# Editing a nanobody against a PRC-barrel protein

The target is a PRC-barrel domain containing protein from Burkholderiaceae.

Target sequence, possibly a single domain of the protein: MTTLHTPDRPVDDGNGGKLVEHDSGDEPGPMVTTTDGLKGSKIVASDGEDVGSVFDIVLDLHHGRIAYAVASSGGTGEMLCAIPWNAMKYDIGDKSFHLDVTAAHVKGTPGFDDEHWPVMTQSRWGMSLHQYYNRTPYWVAG

Starting nanobody, numbered sequentially rather than by an antibody scheme: DVQLQASGGGSVQAGGSLRLSCVASQNISSNFAVGWYRQVPGSQRERVALIILGVTEYAGSVEGRFTISRDNAKNSIYLQMNNLKPEDSAVYYCRAMLSSSYWGQGTQVTVSS

Predicted starting complex, target first:
């Protein structure tokens, strides 16, 4: 389940660091961000290894859902990989995404370059990727 | 580190067929995406065919004429090219992709009208 996060105000006295219980008299509003606000966020595997950062966010316009994060490990010639959104948990405290699989597990999926993305609209591709992460595809989950 | 060696290129007349082969130096498991790319001088490499996560994709210009396949027992990737056209003339490169990407050295295909 994706946890809502505070806007980019991480100081203990600002909107980010003080949004919880500090806004006197008002209920906190929805925790929202832009896709640009997510890009560059670190992705951390269950073994504590850094598997890269968010390069892009893939939206499913038909279902109104976030389908995948596309991760990049940086470096010249590095491949991109897709990670199902429902395989990640966002940690507001450290502003990073966490996986319940190891870095080796993430690196065992095929990559792609940013000029030649796979066709992500085929259900077999998405089903295979979700199965690899032990998740029900988001479009099937009730 | 994976090394790929492509072969099977050559000269044919339009309407002909060729079969390209690409042999990997190590076992390329089914988790690798595998593909064929082509390049004419002065242009970027274009993806011609791809197998990724059990899905096969083709460039529109070759769909119905080209078939990519792989034989994991032989660590090999193939491209069957039928009904070749002069515009298919290029250097063809095989590629294997996991967390890193590996390229073959290329094999020239020349189709004369």
């Amino acid at each position: 389940m994706t946890t809502l996060h505070t806007p980019d105000r991480p100081v203990d006295d600002g909107n980010g660091g003080k949004l919880v219980e500090h806004d006197s008299g008002d209920e906190p509003g929805p925790m929202v961000t832009t896709t640009d606000g997510l890009k560059g966020s670190k992705i951390v595997a269950s073994d504590g290894e850094d598997v890269g950062s968010v390069f892009d966010i893939v939206l499913d316009l038909h279902h109104g859902r976030i389908a995948y994060a596309v991760a990049s490990s940086g470096g010249t010639g590095e491949m991109l990989c897709a990670i199902p959104w429902n395989a990640m948990k966002y940690d507001i405290g450290d502003k990073s995404f966490h996986l319940d699989v190891t870095a080796a597990h993430v690196k065992g999926t095929p990559g792609f370059d940013d000029e030649h993305w796979p066709v992500m609209t085929q259900s077999r591709w998405g089903m295979s990727l979700h199965q690899y992460y032990n998740r029900t595809p988001y479009w099937v989950a009730g | 580190d994976v090394q790929l060696q492509a072969s099977g290129g050559g000269s044919v007349q339009a309407g002909g067929s060729l079969r390209l082969s690409c042999v990997a130096s190590q076992n390329i498991s089914s988790n690798f995406a595998v593909g064929w790319y082509r390049q004419v001088p002065g242009s970027q490499r274009e993806r011609v065919a791809l197998i990724i996560l059990g899905v096969t994709e083709y460039a529109g210009s070759v769909e119905g004429r080209f078939t990519i396949s792989r034989d994991n027992a032989k660590n090999s990737i193939y491209l069957q090219m039928n009904n070749l056209k002069p515009e298919d003339s290029a250097v063809y490169y095989c590629r294997a992709m996991l967390s890193s990407s590996y390229w073959g050295q290329g094999t020239q295909v020349t189709v004369s009208s």

Every structure and binding effect described here is a computational prediction, not a measurement.

## CDR3 and the target's Gly108 to Gly111 stretch

What the L98A variant does to predicted binding, relative to the starting design, is reduce it. The binder's Leu98, in CDR3, lies against the target's Gly108 and Thr109, and its backbone hydrogen bonds to the backbone of target Gly111. Alanine keeps the bond but is too short to cover the neighbouring surface, which is the likely cost. The starting design remains the template, the best design so far and the one on which each new variant is built.

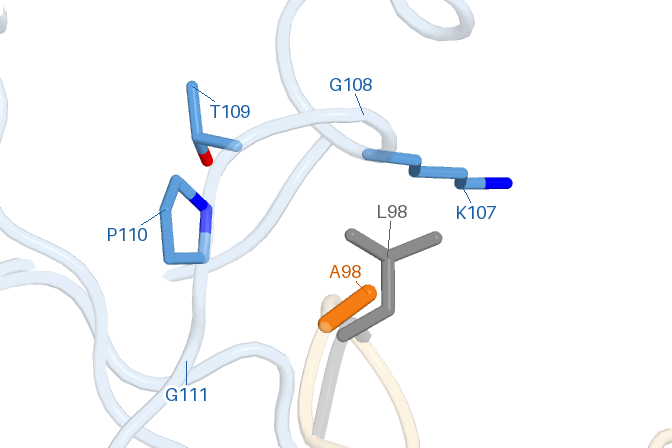
L98A beside target residues Lys107 to Gly111, with the old side chain in gray, the new one in orange and the target's residues in blue. In every panel, a dashed line is a polar contact in that particular model; some don't hold up in repeat predictions, and the text doesn't count them.

There is reason to expect that L98S makes binding to the target weaker. Serine also keeps the backbone bond to target Gly111 and gives up the contact with Gly108 and Thr109. In CDR1, the binder's Asn31 loses its hydrogen bond to the Gly108 backbone as well. A short side chain, polar or not, seems a poor replacement for leucine here.

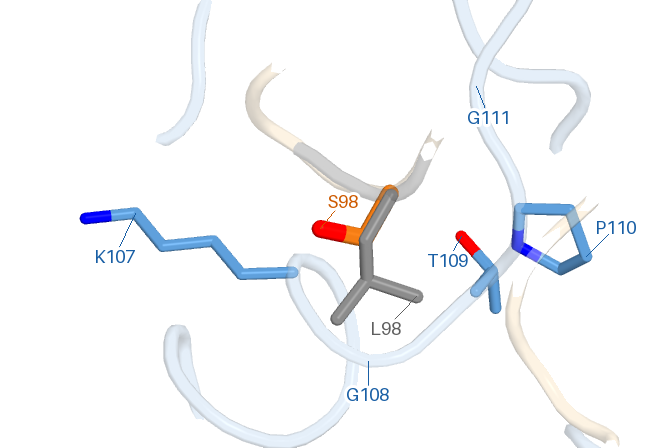
L98S with target residues Lys107 to Gly111.

## Around the target's Met79 and Pro110

When you put S100D into the binder, predicted affinity for the target falls. The binder's Ser100, in CDR3, only grazes target Met79, and aspartate makes no lasting contact at all. A charge with no partner may be unwelcome beside a greasy methionine, but so small a change in contacts does not really explain the result.

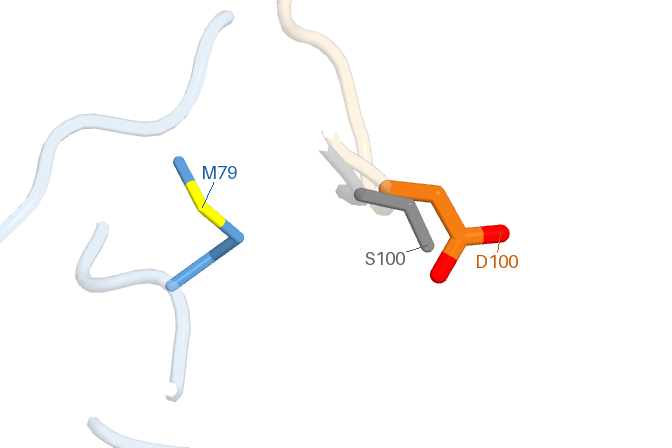
S100D near target Met79.

What S101F does to predicted binding, relative to the template, is reduce it sharply. The binder's Ser101, also in CDR3, rests directly against target Met79. Phenylalanine is ordinarily a good partner for methionine, yet the model can no longer place the binder with confidence. There may simply be no room for a ring.

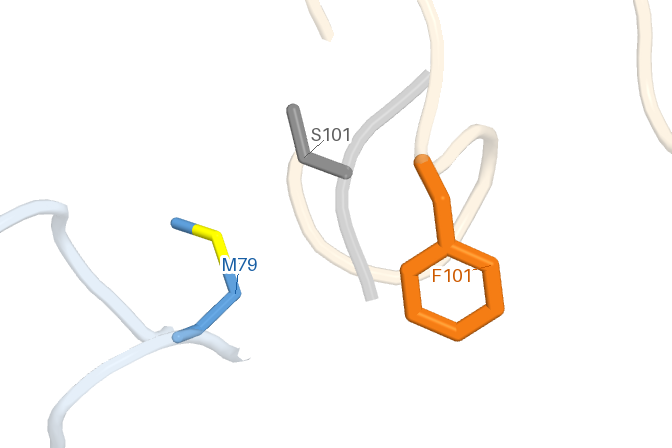
S101F laid onto the template's pose, next to target Met79.

There is reason to expect that A33Y and L98M together make binding much weaker. In the template, the binder's Ala33, in CDR1, brushes target Pro110, while Leu98 covers target Gly108 and Thr109. The variant has no dependable bound arrangement from which to read new contacts. Tyrosine adds far more bulk than the leucine-to-methionine swap does, but this pair cannot show which edit is responsible.

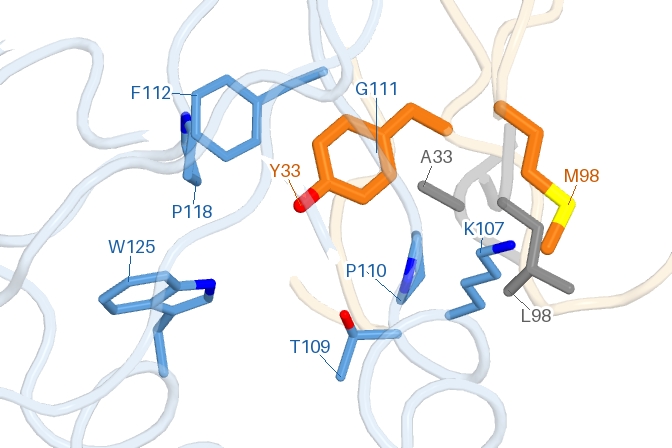
A33Y and L98M among target residues including Thr109, Pro110, Gly111 and Trp125.

When you put S101L into the binder, computed affinity falls steeply. Leucine is smaller than phenylalanine and not aromatic, but it too replaces serine's contact with target Met79 with an uncertain docking. Hydrophobic character evidently does not make up for the added size.

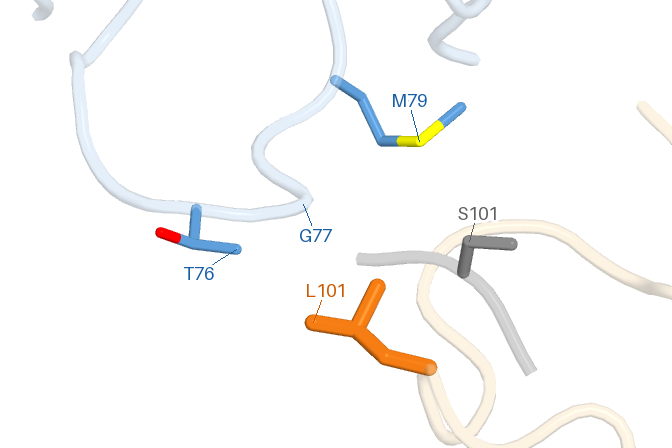
L101 of the S101L variant laid onto the template's pose, near target Thr76, Gly77 and Met79.

What S101K does to modelled binding is reduce it greatly. Lysine is flexible and charged, and again the binder finds no settled position against target Met79. Aromatic, aliphatic and charged replacements all fare alike, so the simplest inference is that binder position 101 needs to stay small, though the serine hydroxyl could matter too.

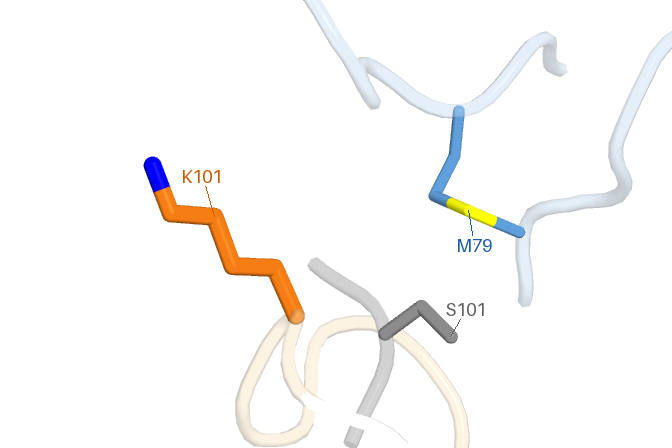
S101K laid onto the template's pose, beside target Met79.

There is reason to expect that A33L makes binding far weaker. The binder's Ala33 has only a light touch on target Pro110, which might look like a gap to fill, but with leucine the complex cannot be modelled reliably. Extra bulk here probably crowds the target or the binder's own loops. That could also account for the earlier tyrosine variant. The starting design is still the template.

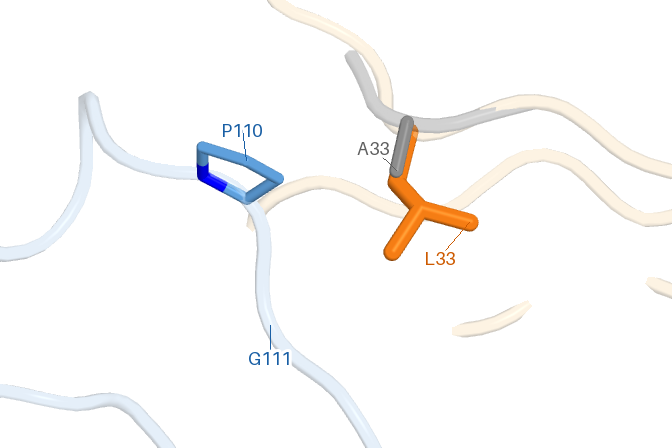
A33L next to target Pro110 and Gly111.

## The target's Trp125 helix and the neighbouring loop

When you put L53F and L98R into the binder, predicted affinity rises. The binder's Leu53, in CDR2, sits against target Pro110, Trp125 and Leu129. Phenylalanine keeps those contacts and extends to Ser128, and a broad ring is a natural match for this largely hydrophobic patch. The binder's Ile52 now reaches Trp125 too.

In CDR3, Arg98 still lies along target Gly108 but lets go of Thr109, and the backbone bond to target Gly111 passes from binder position 98 to Met97. Neither edit is tested alone, so the credit belongs to the pair. Both are carried into the new template.

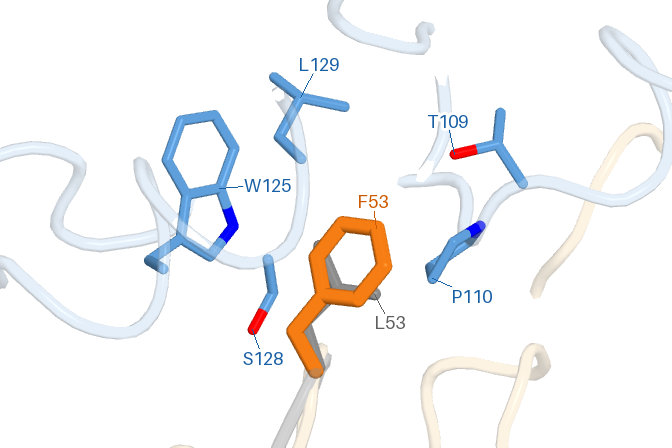
L53F with target Thr109, Pro110, Trp125, Ser128 and Leu129.

What the A33G and M97G variant does to predicted binding, relative to this template, is reduce it drastically. The binder's Ala33 lightly touches target Pro110 and Gly111, while Met97 leans on target Met79 and makes the backbone bond to Gly111. With both side chains gone, no trustworthy complex emerges. Glycine removes packing surface and loosens the backbone, and either effect, at either position, could be the cause.

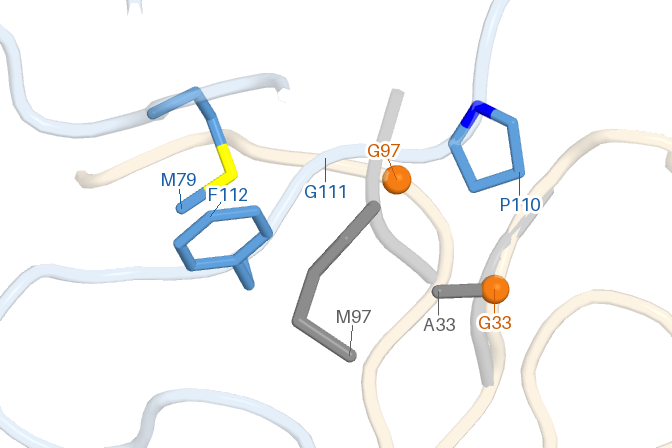
A33G and M97G laid onto the template's pose, with target Met79, Pro110, Gly111 and Phe112.

There is reason to expect that F53L with M97Q makes binding much weaker. Back at binder position 53, leucine still meets target Pro110, Trp125 and Leu129, and trades packing against Ser128 for a backbone hydrogen bond to it. The binder's Gln97 still touches target Met79, but bonds to Gly111 through its side chain, while the backbone bond shifts to Arg98.

Elsewhere in the binder, Ala33 settles against target Pro110 and Leu50 comes away from target Pro118. Losing the ring and putting a polar amide beside Met79 are both plausible costs, and this variant cannot separate them.

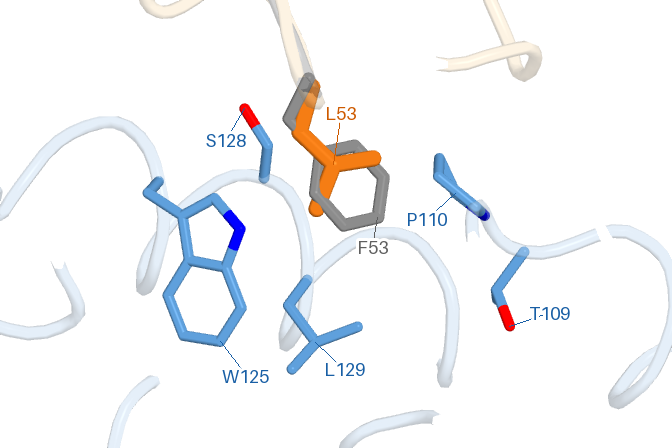
F53L with target Thr109, Pro110, Trp125, Ser128 and Leu129.

## CDR2 along the target's Pro118 to Trp125

When you put V55A into the binder, computed affinity rises. Val55, in CDR2, contacts target Gln122, Arg124 and Trp125, and alanine keeps only Arg124 and Trp125. Its neighbours gain, however: the binder's Phe53 reaches target Tyr132, and the backbone of binder Thr56 hydrogen bonds to Gln122. Trimming the branched valine seems to let the whole loop seat better against the helix. V55A joins the template.

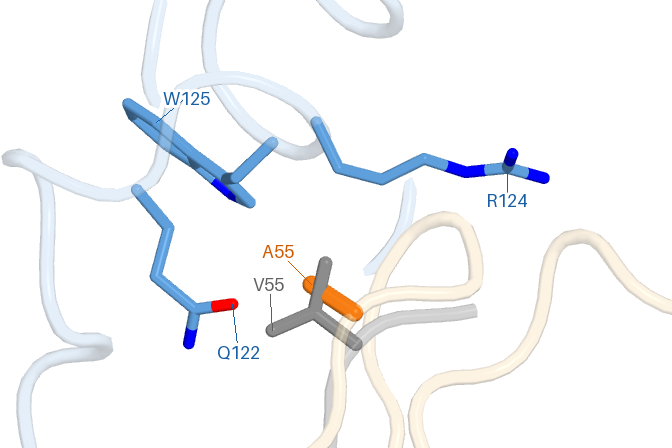
V55A against target Gln122, Arg124 and Trp125.

What E57I does to predicted binding is reduce it severely. The binder's Glu57, in CDR2, lies across target Pro118 and Val119 and hydrogen bonds to the Val119 backbone. Isoleucine keeps the packing but cannot make that bond, and the binder's Leu50 also loses touch with Pro118. Although the target's side chains here are hydrophobic, its backbone apparently needs a polar partner.

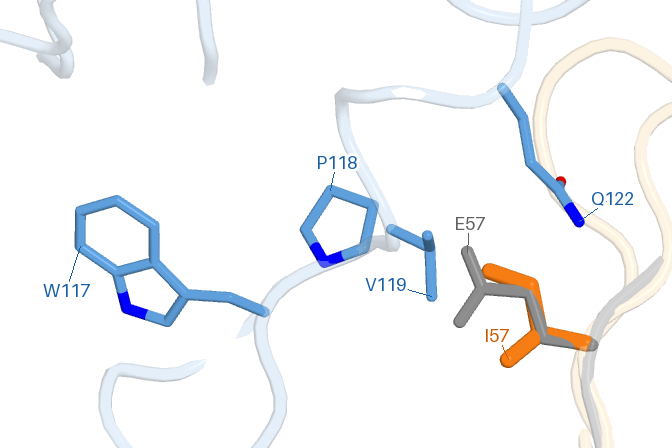
E57I with target Trp117, Pro118, Val119 and Gln122.

There is reason to expect that E57Q makes binding stronger. Glutamine has the reach of glutamate and preserves both the packing and the bond to the target's Val119 backbone. It also touches and hydrogen bonds to target Gln122, while the backbone of binder Phe53 gains a bond to target Ser128. A neutral amide can both donate and accept hydrogen bonds and is cheaper to bury than a charge, which may be why it suits this spot. E57Q is carried forward.

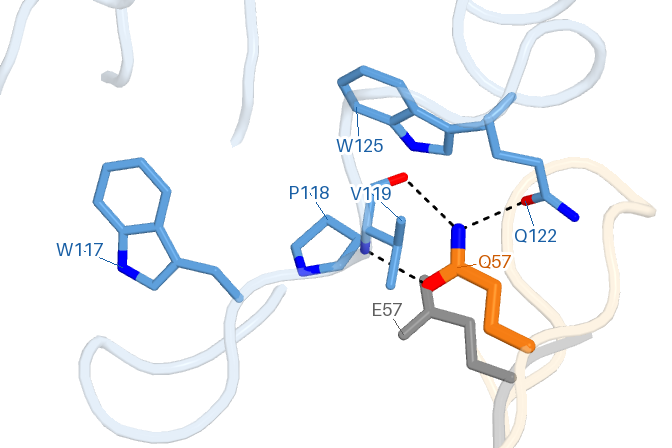
E57Q with target Trp117, Pro118, Val119, Gln122 and Trp125.

When you put I52L into the binder, predicted affinity falls a long way. Ile52, in CDR2, bridges target Pro110, Pro118 and Trp125. Leucine has the same atoms but branches farther out, and it loses Pro110. The backbone bond to target Gly111 also moves from the binder's Met97 to Arg98. Shape appears to matter here as much as hydrophobicity.

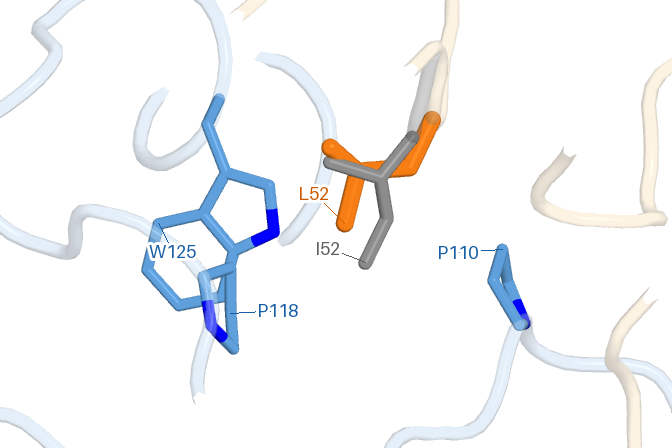
I52L among target Pro110, Pro118 and Trp125.

## CDR3 at Gly111 and CDR2 at Ser128

What M97Y does to modelled binding, relative to the template, is reduce it greatly. The binder's Met97 holds target Met79 and the backbone bond to Gly111. Tyrosine gives up both and lies against Pro110 and Gly111 instead, and the binder's Ser101 loses Met79 as well.

New contacts do appear: binder Asn31 bonds to the target's Gly108 backbone, binder Ala33 meets Pro110, and binder Phe53 meets Thr109. They do not compensate, which suggests that the hold on Met79 and the Gly111 bond are worth more.

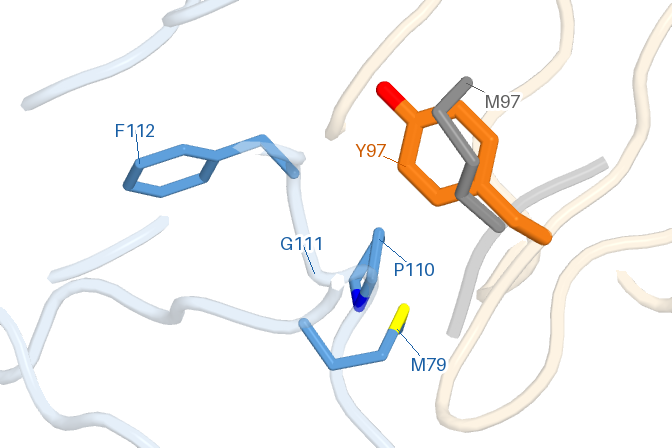
M97Y with target Met79, Pro110, Gly111 and Phe112.

There is reason to expect that R98Y makes binding far weaker. Like arginine, tyrosine at binder position 98 lies against target Gly108, and the binder's Phe53 gains a contact with target Thr109. The backbone bond to target Gly111, though, moves from Met97 to position 98, as it does with I52L. A rigid ring may shift how CDR3 sits, but the contacts alone hardly explain so large a drop.

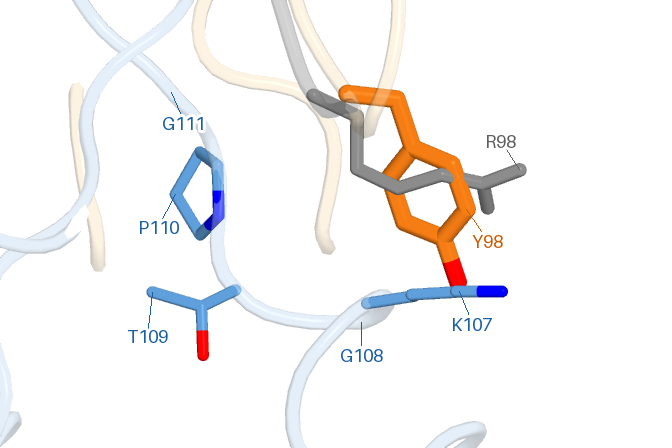
R98Y beside target residues Lys107 to Gly111.

When you put G54S and S100T into the binder, predicted affinity holds about level. In CDR2, Gly54 only skims target Arg124. Serine adds a hydrogen bond to target Ser128, but the binder's Phe53 loses its backbone bond to that same residue, so the changes may cancel. In CDR3, threonine grazes target Met79 just as Ser100 does. Neither edit is kept.

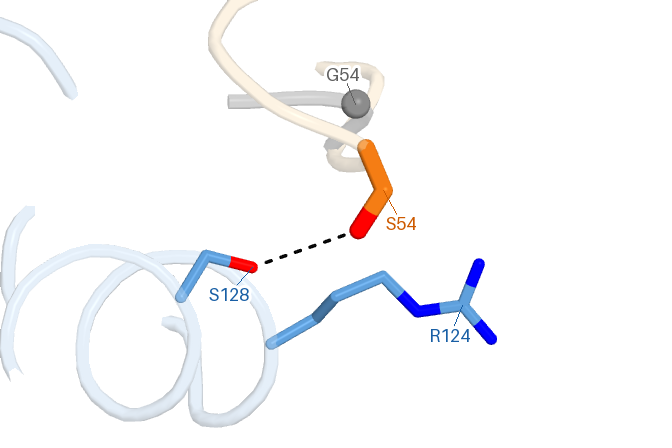
G54S near target Arg124 and Ser128.

## What this target wants from a binder

The best design overall carries L53F, V55A, E57Q and L98R. It is predicted to bind far better than the starting nanobody, and its interface is modelled with confidence.

Final sequence: DVQLQASGGGSVQAGGSLRLSCVASQNISSNFAVGWYRQVPGSQRERVALIIFGATQYAGSVEGRFTISRDNAKNSIYLQMNNLKPEDSAVYYCRAMRSSSYWGQGTQVTVSS

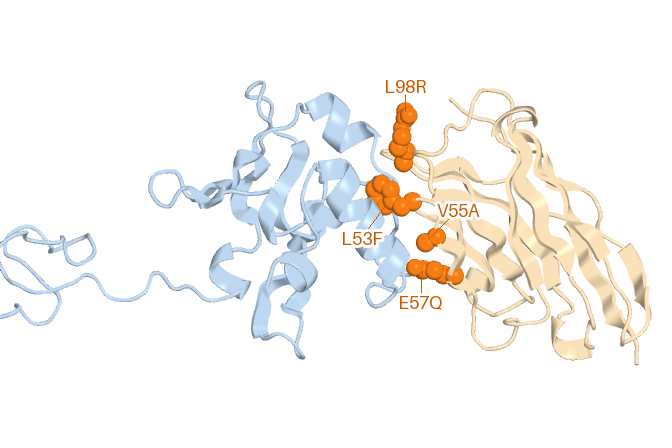
The whole final complex, with the target in pale blue, the binder in pale orange and the side chains that differ from the start as orange spheres.

The predictions favor a closely fitted CDR2. Isoleucine at binder position 52 spans target Pro110, Pro118 and Trp125. Phenylalanine at 53, which arrives together with Arg98, covers target Pro110, Ser128, Leu129 and Tyr132. Position 55 does better with alanine than valine against target Arg124 and Trp125. Position 57 favors a long polar side chain, with glutamine bonding to both the target's Val119 backbone and Gln122.

In CDR3, they favor methionine at 97, against target Met79 and with its backbone bonded to Gly111, and a small serine at 101. Position 98 seems to want a long, non-aromatic side chain that reaches target Gly108. Other binder contacts are never edited, so their worth is untested: Arg95 forms a salt bridge with target Asp113, Leu50 meets Pro118, and framework residues Tyr37, Arg45 and Arg47 gather around His116, with Arg47 also bonding to the Trp117 backbone.

The predictions argue against added bulk at binder positions 33 and 101, leucine at 52, a purely hydrophobic residue at 57, tyrosine at 97 or 98, short side chains at 98 and aspartate at 100. What they favor is a side chain that fits the available space and leaves the target's backbone with its hydrogen-bond partners.